# Binder design notebook: a basic, greasy face on a bL12 C-terminal domain

The target is a bL12 C-terminal domain-containing protein from Chloroflexota, a relative of the ribosomal stalk protein that helps recruit translation factors. The site is chemically mixed. Target residues I55, I58, L69 and A70 offer a greasy patch, while K54, K59, R62 and K73 surround it with positive charge, and D77 adds a negative one. A binder has to cover the grease without leaving the charges unanswered.

Target sequence: MPTEAEFLALQSRVSELEDRLQFLYRRLGIDYADPGSDPALSSQFQDALRRGNKIEAIKIYRESTGVGLAEAKRAVDEIEVRLGH

The starting binder is a 94-residue helical miniprotein. Its L30, L38, L61 and M62 lie against the greasy patch, D34 and E37 face the lysines, and N45 and Y46 reach the loop at G52 and N53.

Starting binder: GLSEEEAAERALIEAARFIKREVGGDVGELSEEDVDELARGMFRNYPGLSPEERAEYMFELMAGDAAEEMSPERRARLLAEIRRIARRWRRRAR

Co-folded model of the target and the binder:
């Protein structure tokens, strides 16, 4: 089992790698959805929900996951409940 | 009558329901209540857009990849009808 210190270090490393990947995608001009990315963890997605803009949240979710509108709507509704918005 | 705001909201809901019917597939799986909720959200969250612009954005949101897969003629026909529905608010207002 990882210690708390090891867990926090791993979280920091993951965040750093994500930043590097996003930087590379912007430099290369690639519009690419990261298959391992959870849209609910995206700052853009969470900002949209905090502002009450479910339309933008659904759009971000679809762009990240490639799913259809009905599935995206259901997922965003569940996330909204989970996050208490 | 309806206020201008109420008429515009009803027109956007009508446009969204039309989109659900015409696009079908995954979009057709949404309930009419979900479609109405999305339309009200579009109306509420984008007050700077014209009725036609909201309806066009509604089409972009709802149709997604299906809009790219349909023929250019069908896409143009649907957009023209969506814009016409959105403009109905002018006749209901006053």
């Amino acid at each position: 089992m990882p210690t708390e210190a090891e867990f926090l270090a791993l979280q920091s490393r993951v965040s750093e790698l994500e930043d590097r990947l996003q930087f590379l995608y912007r430099r290369l001009g690639i519009d690419y959805a990261d298959p391992g990315s959870d849209p609910a963890l995206s700052s853009q997605f969470q900002d949209a929900l905090r502002r009450g803009n479910k339309i933008e949240a659904i759009k971000i979710y679809r762009e990240s996951t490639g799913v259809g509108l009905a599935e995206a709507k259901r997922a965003v509704d569940e996330i909204e409940v989970r996050l208490g918005h | 009558g309806l206020s201008e705001e109420e008429a515009a909201e009803r027109a956007l809901i009508e446009a969204a329901r039309f989109i659900k019917r015409e696009v079908g597939g995954d979009v057709g799986e949404l309930s009419e209540e979900d479609v109405d909720e999305l339309a009200r959200g579009m109306f509420r969250n984008y007050p700077g857009l014209s009725p036609e612009e909201r309806a066009e954005y509604m089409f972009e949101l709802m149709a997604g990849d299906a809009a790219e897969e349909m023929s250019p003629e069908r896409r143009a026909r649907l957009l023209a009808e969506i814009r016409r529905i959105a403009r109905r608010w002018r006749r209901r207002a006053r």

Structures and rankings here are all computed: they reflect how good an interface looks to a model, and no experiment stands behind them.

## Round 1: G64R

This mutation puts a long, positive side chain on binder helix 3. The result ranks higher and becomes the best design so far. G64 only grazes target R62, and R64 finds no lasting partner on the target either. The one recorded gain is nearby, where binder L61 now also touches L69. The contacts don't really explain the improvement.

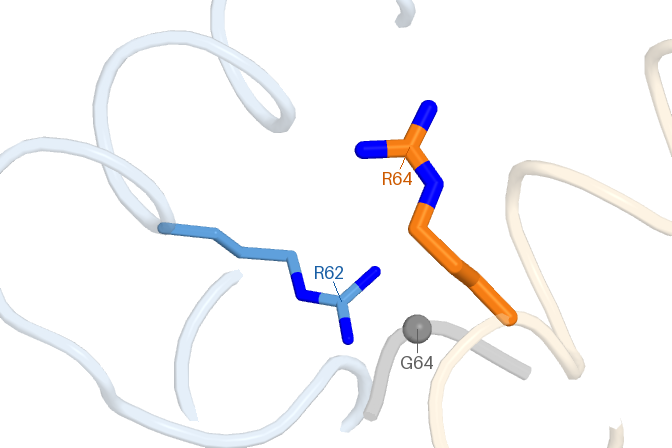
Close-up of G64R with target residue R62; the old side chain is gray, the new one orange and the target blue. Throughout, dashed lines are the polar contacts of just the one model drawn; the discussion ignores those that don't recur across predictions.

## Round 2: L61G

On helix 3, this mutation strips a leucine back to glycine. It ranks lower, so L61 stays. L61 packs against target I55 and L69, and its backbone hydrogen-bonds to R62. G61 keeps only the backbone bond. Elsewhere E29 gains a salt bridge with R74, but Y46 loses its packing on I55. The likely cost is the missing greasy side chain.

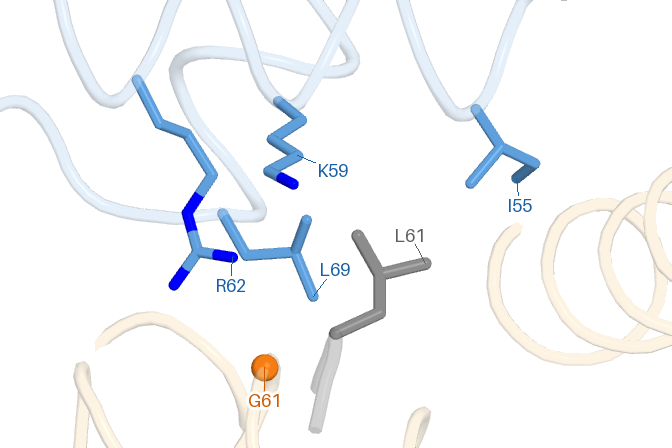
Close-up of L61G with target residues I55, K59, R62 and L69.

## Round 3: E29V

Here a charged loop residue of the binder becomes a small greasy one. The ranking is essentially unchanged, and E29 is kept. E29 sits at the edge of target A70, whereas V29 packs against it. One more small greasy contact at this rim seems to add little.

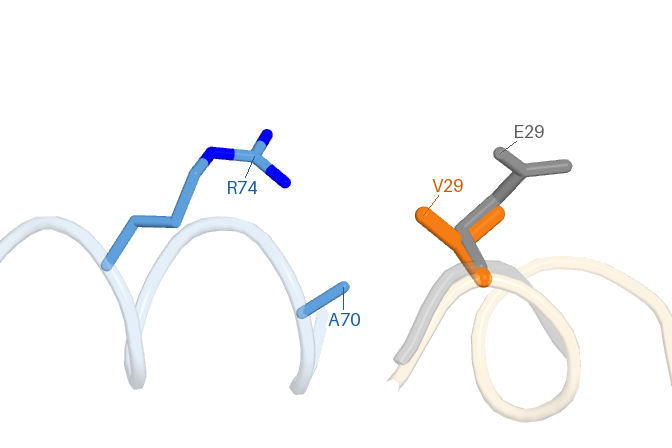
Close-up of E29V with target residues A70 and R74.

## Round 4: E37L

This mutation swaps an acid on binder helix 2 for a leucine of similar size. It is a far poorer predicted binder, and E37 stays. E37 forms salt bridges with both K54 and K73, despite having D77's like charge nearby. With L37 the model no longer settles on a reliable placement. Leucine cannot answer two lysines, which probably accounts for much of the loss.

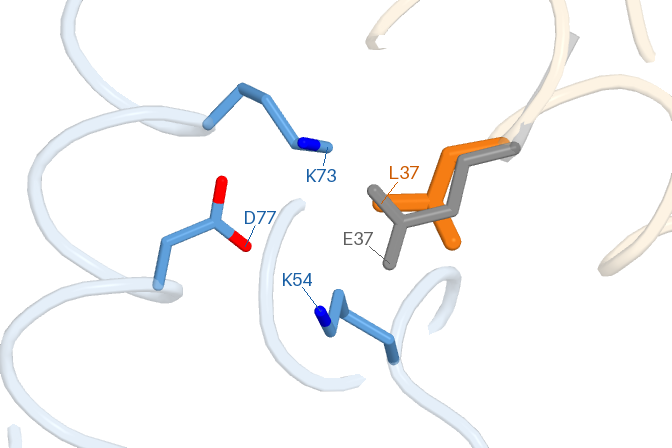
Close-up of E37L, laid onto the earlier design's pose, with target residues K54, K73 and D77.

## Round 5: E29D

Back in the binder's loop, the acid is shortened but its charge is kept. The design ranks level with the best so far, which is left as it was. D29, like E29, only skirts target A70, though neighboring D26 now packs there. With so little contact before or after, a neutral result is unsurprising.

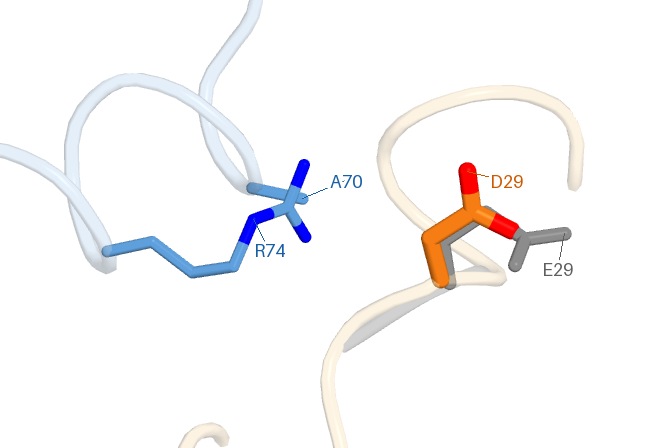
Close-up of E29D with target residues A70 and R74.

## Round 6: Y46F

This mutation removes just the hydroxyl from a tyrosine in a binder loop. It is a poorer predicted binder, so Y46 remains. Y46 packs on target I55 and hydrogen-bonds to N53; F46 keeps the packing and loses the bond. Binder N45 picks up a hydrogen bond to N53, yet the ranking still falls. The polar end of the tyrosine appears to matter.

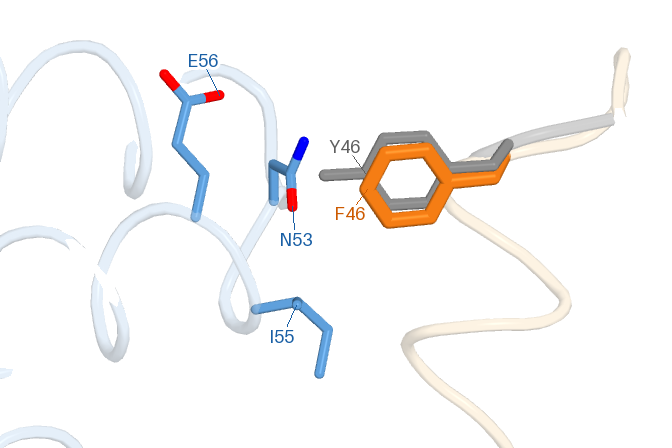
Close-up of Y46F with target residues N53, I55 and E56.

## Round 7: L38F

On binder helix 2, a leucine gives way to a larger aromatic ring. The change ranks lower and is not carried forward. L38 touches target I55 and K73; F38 trades K73 for I58 and L69. D65 also gains a salt bridge with R62, while L61 lets go of L69. The new contacts outnumber the lost ones, so the tally doesn't explain the drop; the bulkier ring may simply fit less well.

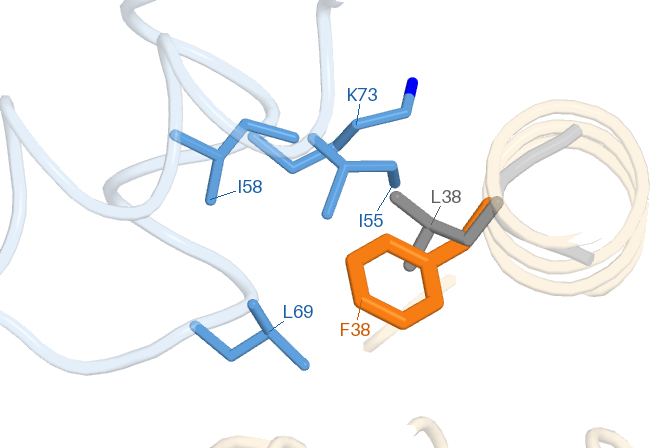
Close-up of L38F with target residues I55, I58, L69 and K73.

## Round 8: D34Y

This mutation replaces a small acid on binder helix 2 with a large aromatic residue. It is a far poorer predicted binder, and D34 is retained. D34 packs on K73 and pairs with its charge, again with D77 close by. Y34 leaves the model without a dependable arrangement of the two proteins. Loss of the negative charge opposite a lysine is a likely reason, though the added bulk could contribute.

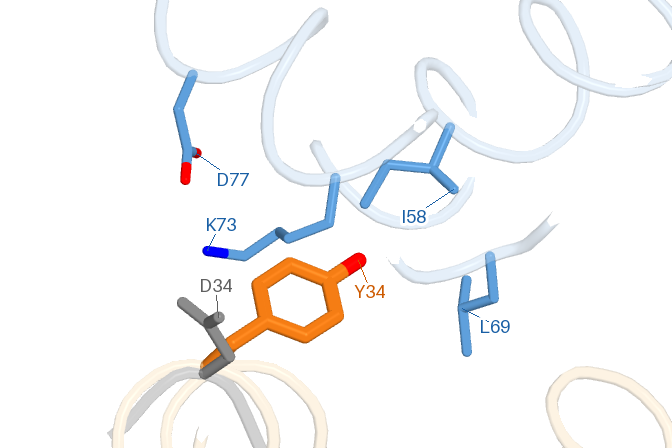
Close-up of D34Y, laid onto the earlier design's pose, with target residues I58, L69, K73 and D77.

## Round 9: L30V

A leucine in a binder loop is trimmed to valine. The trimmed version ranks lower, and L30 stays. L30 covers target L69, A70 and the side of K73. V30 still reaches the first two but not the lysine, and a new L38 contact with L69 does not make up the difference. The smaller side chain probably covers too little.

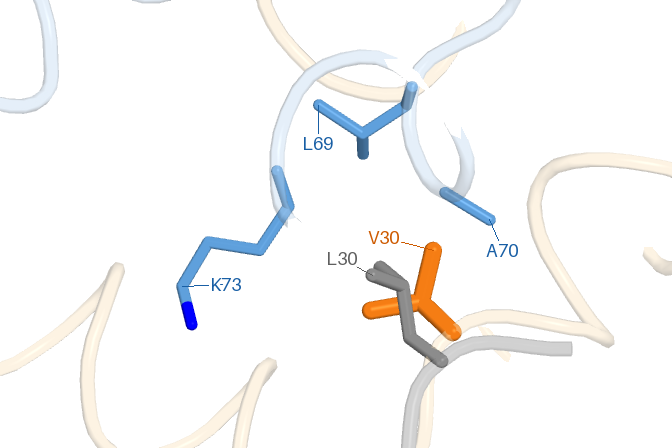
Close-up of L30V with target residues L69, A70 and K73.

## Round 10: Y46I

The loop tyrosine now becomes isoleucine, greasy but neither aromatic nor polar. This is a poorer predicted binder, and Y46 is kept once more. I46 holds neither the hydrogen bond to target N53 nor the packing on I55, and L61 loses L69 as well. Together with Y46F, this suggests that grease alone cannot stand in for tyrosine here.

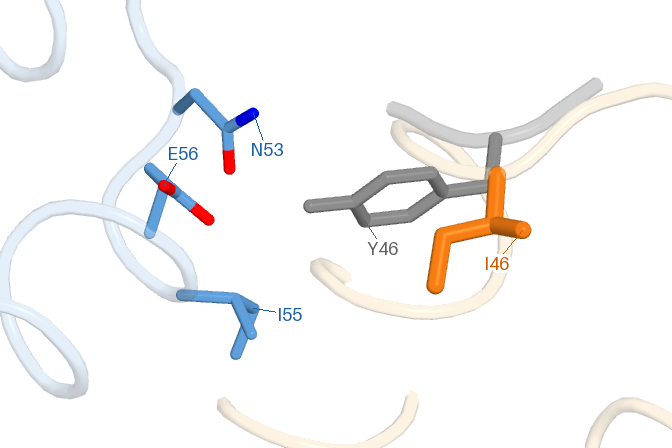
Close-up of Y46I with target residues N53, I55 and E56.

## Round 11: M62W

On binder helix 3, a flexible methionine becomes a bulky tryptophan. It ranks lower, so M62 remains. Both side chains pack on target L69. Around W62, D26 and V27 gain greasy contacts and D65 pairs with R62, but L61 comes away from L69. The contacts give no clear reason for the drop, although crowding from the larger ring is possible.

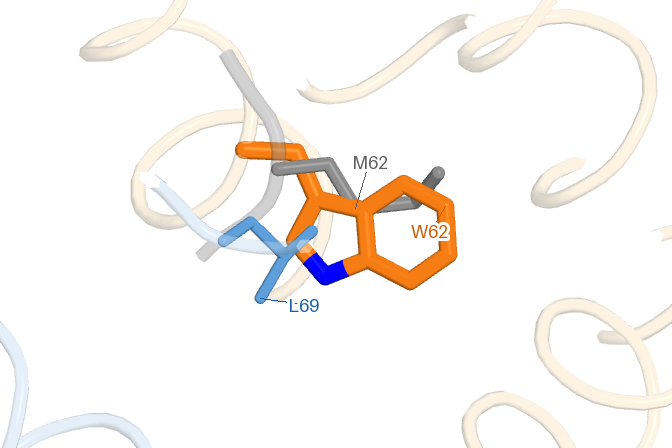
Close-up of M62W, with the old binder laid onto the new pose, and target residue L69.

## Round 12: L30I

Loop residue L30 is changed to isoleucine, which has the same number of carbons in a different shape. The mutation ranks lower, and the leucine stays. I30 touches target L69 and A70 but misses K73, just as V30 does. Since isoleucine is no less greasy, the shape of leucine seems to be what counts.

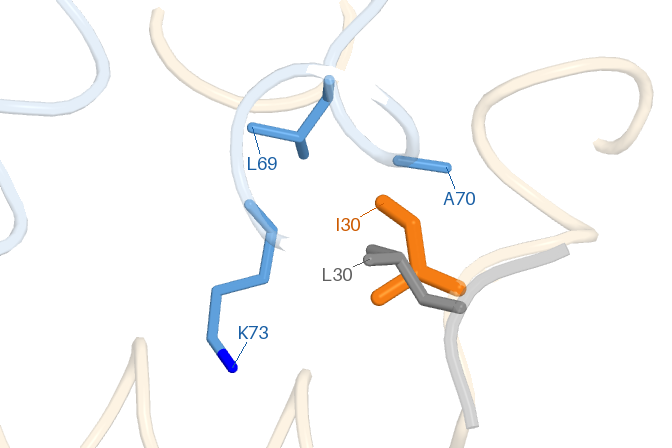
Close-up of L30I with target residues L69, A70 and K73.

## Round 13: E37D

This mutation shortens the helix 2 acid while preserving its charge. The ranking barely moves, and E37 is kept. D37 still forms salt bridges with target K54 and K73, and also packs on K73, with D77 near as before. The negative charge seems to matter more than the length of the side chain carrying it.

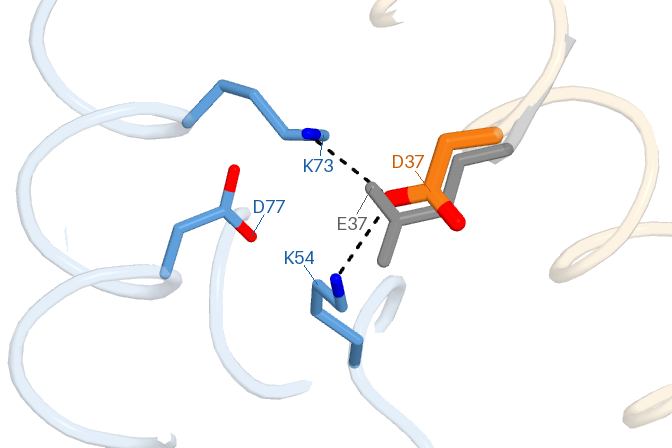
Close-up of E37D with target residues K54, K73 and D77.

## Round 14: E37K

The same position now has its charge reversed. This is a far poorer predicted binder, and the acid stays. In place of two salt bridges, K37 would bring a positive charge toward target K54 and K73, and the model finds no trustworthy pose. Repulsion is the probable cause; nearby D77 evidently doesn't rescue it.

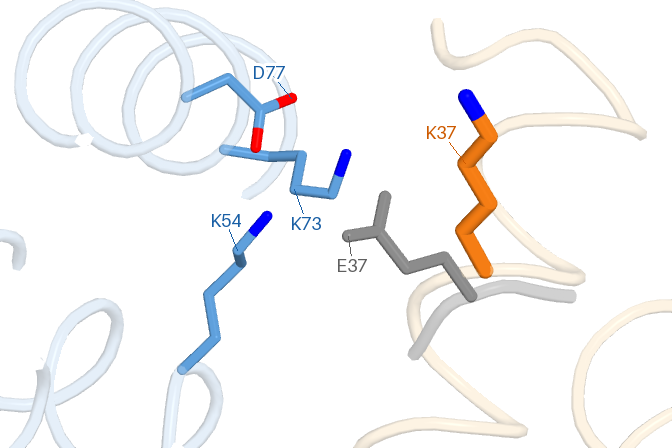
Close-up of E37K, laid onto the earlier design's pose, with target residues K54, K73 and D77.

## Round 15: G41N

On helix 2, a binder glycine gains a compact polar side chain. The mutation is a better predicted binder and joins G64R in the best design so far. G41 merely brushes target I55. N41 hydrogen-bonds to the backbone of G52, K54 and I55 and packs on the latter two, while Y46 now packs on N53. A small polar group probably suits this exposed stretch of backbone.

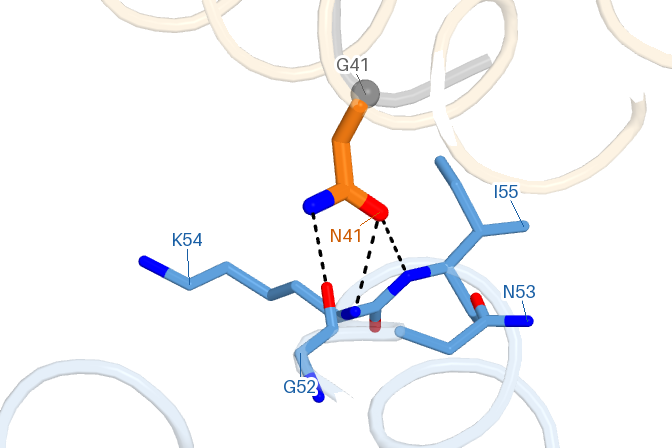
Close-up of G41N with target residues G52, N53, K54 and I55.

## Round 16: Y57M

A tyrosine on binder helix 3 is replaced by methionine. The ranking is about the same, and Y57 stays. Y57 lightly touches target I55 and K59; M57 has no steady contact. Y46 also loses its packing on N53, and L61 its packing on I55. Those losses might suggest a decline, so the contacts don't account for the neutral result.

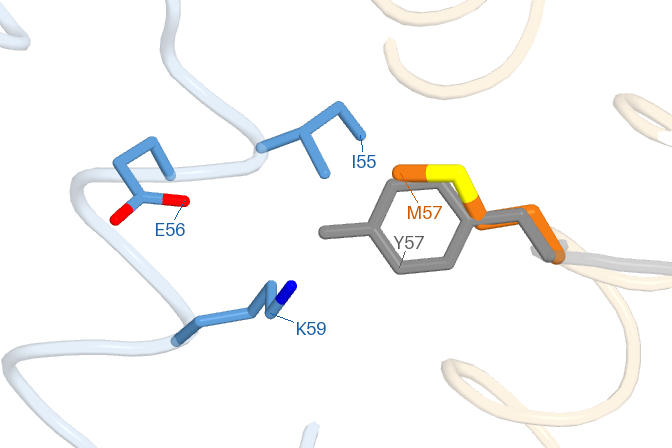
Close-up of Y57M with target residues I55, E56 and K59.

## Round 17: I82A

This mutation trims a greasy residue on binder helix 4. It makes no real difference to the ranking, and I82 is kept. Neither side chain has a steady contact with the target, which fits the flat result.

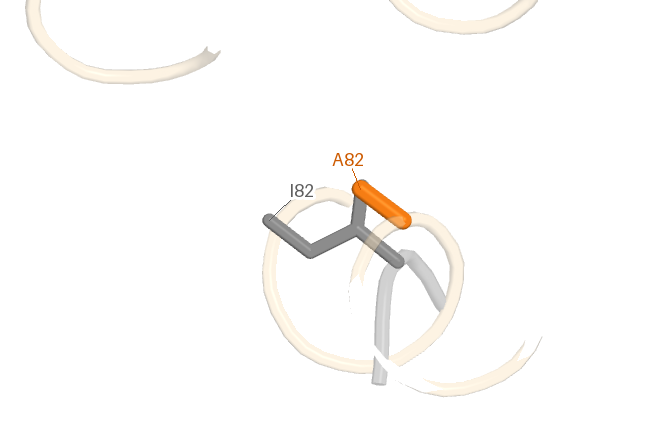
Close-up of I82A, where no target residue is close enough to be drawn.

## Round 18: M62W

Tryptophan returns to position 62, this time in the design carrying R64 and N41. It now ranks about level, and M62 stays. W62 packs on target L69, as M62 does. L38 gains K54 and I58, while L61 loses I55. The mutation ranked lower before N41 was present, so its effect appears to depend on the surroundings.

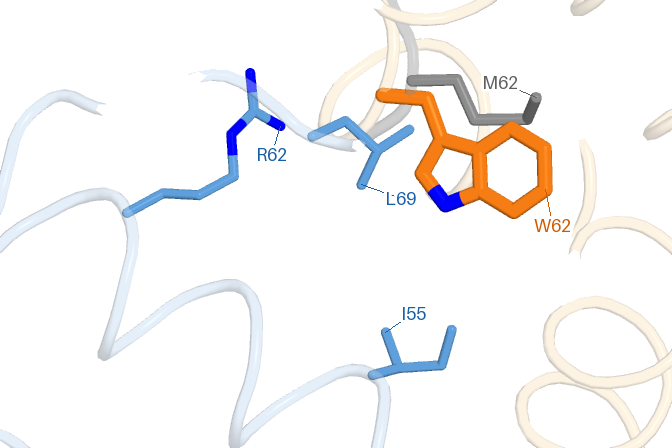
Close-up of M62W, with the old binder laid onto the new pose, and target residues I55, R62 and L69.

## Round 19: L61F

On binder helix 3, leucine is exchanged for a larger aromatic residue. The mutation ranks higher and becomes the best design so far. L61 packs on target I55 and has a backbone hydrogen bond to R62. F61 spreads over I55, I58, K59 and L69, though that backbone bond is gone, as is D26's bond to the backbone of A70. Wider greasy coverage plausibly outweighs both.

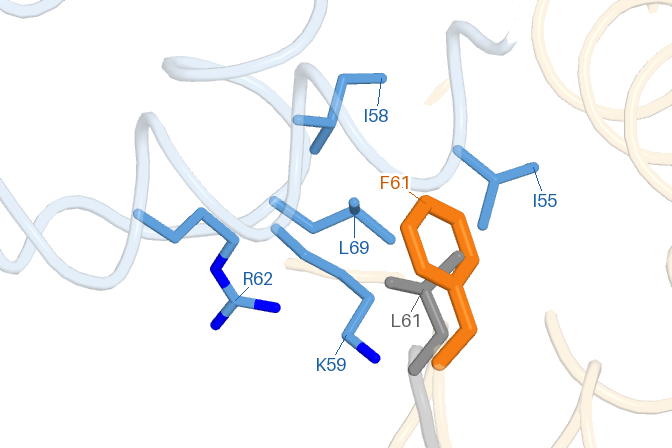
Close-up of L61F with target residues I55, I58, K59, R62 and L69.

## The final design

The overall best carries G64R + G41N + L61F and is a far better predicted binder than the starting design, with a confidently modelled interface.

Final binder: GLSEEEAAERALIEAARFIKREVGGDVGELSEEDVDELARNMFRNYPGLSPEERAEYMFEFMARDAAEEMSPERRARLLAEIRRIARRWRRRAR

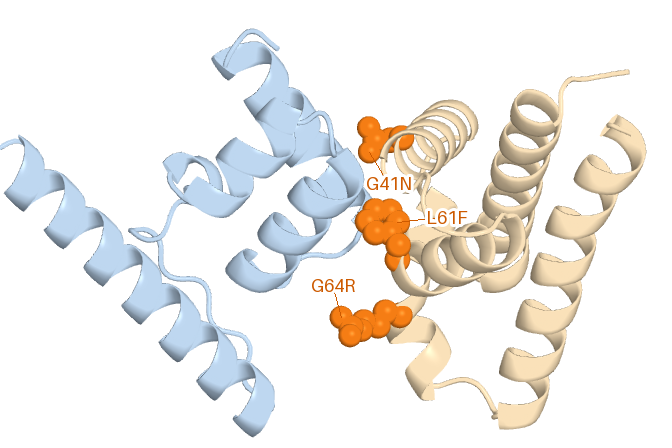
The whole final complex, with the target pale blue, the binder pale orange and the side chains that differ from the start shown as orange spheres.

## What this target wants from a binder

The predictions favor negative charge opposite the target's lysines. At position 37, glutamate and aspartate rank alike, while leucine and lysine lose the pose. D34 also looks important, though only tyrosine was tried in its place.

Over the greasy patch, shape matters as well as grease. Position 30 favors leucine over valine or isoleucine, and position 38 favors leucine over phenylalanine. Position 61 favors phenylalanine over leucine, and leucine over glycine. More bulk is therefore no general rule, and tryptophan at 62 brings no gain in either setting.

Near the G52 and N53 loop, the predictions favor side chains that can hydrogen-bond: asparagine at 41, and tyrosine at 46, where both packing and polarity seem to count. N45 also bonds there but was never varied.

Positions 29, 57 and 82 tolerate the changes tried, so they are weaker places to look for gains. Arginine at 64 helps for reasons the contacts leave open. The main things to avoid are removing or reversing the charge at 37, replacing D34 with a bulky aromatic, and hollowing out position 61.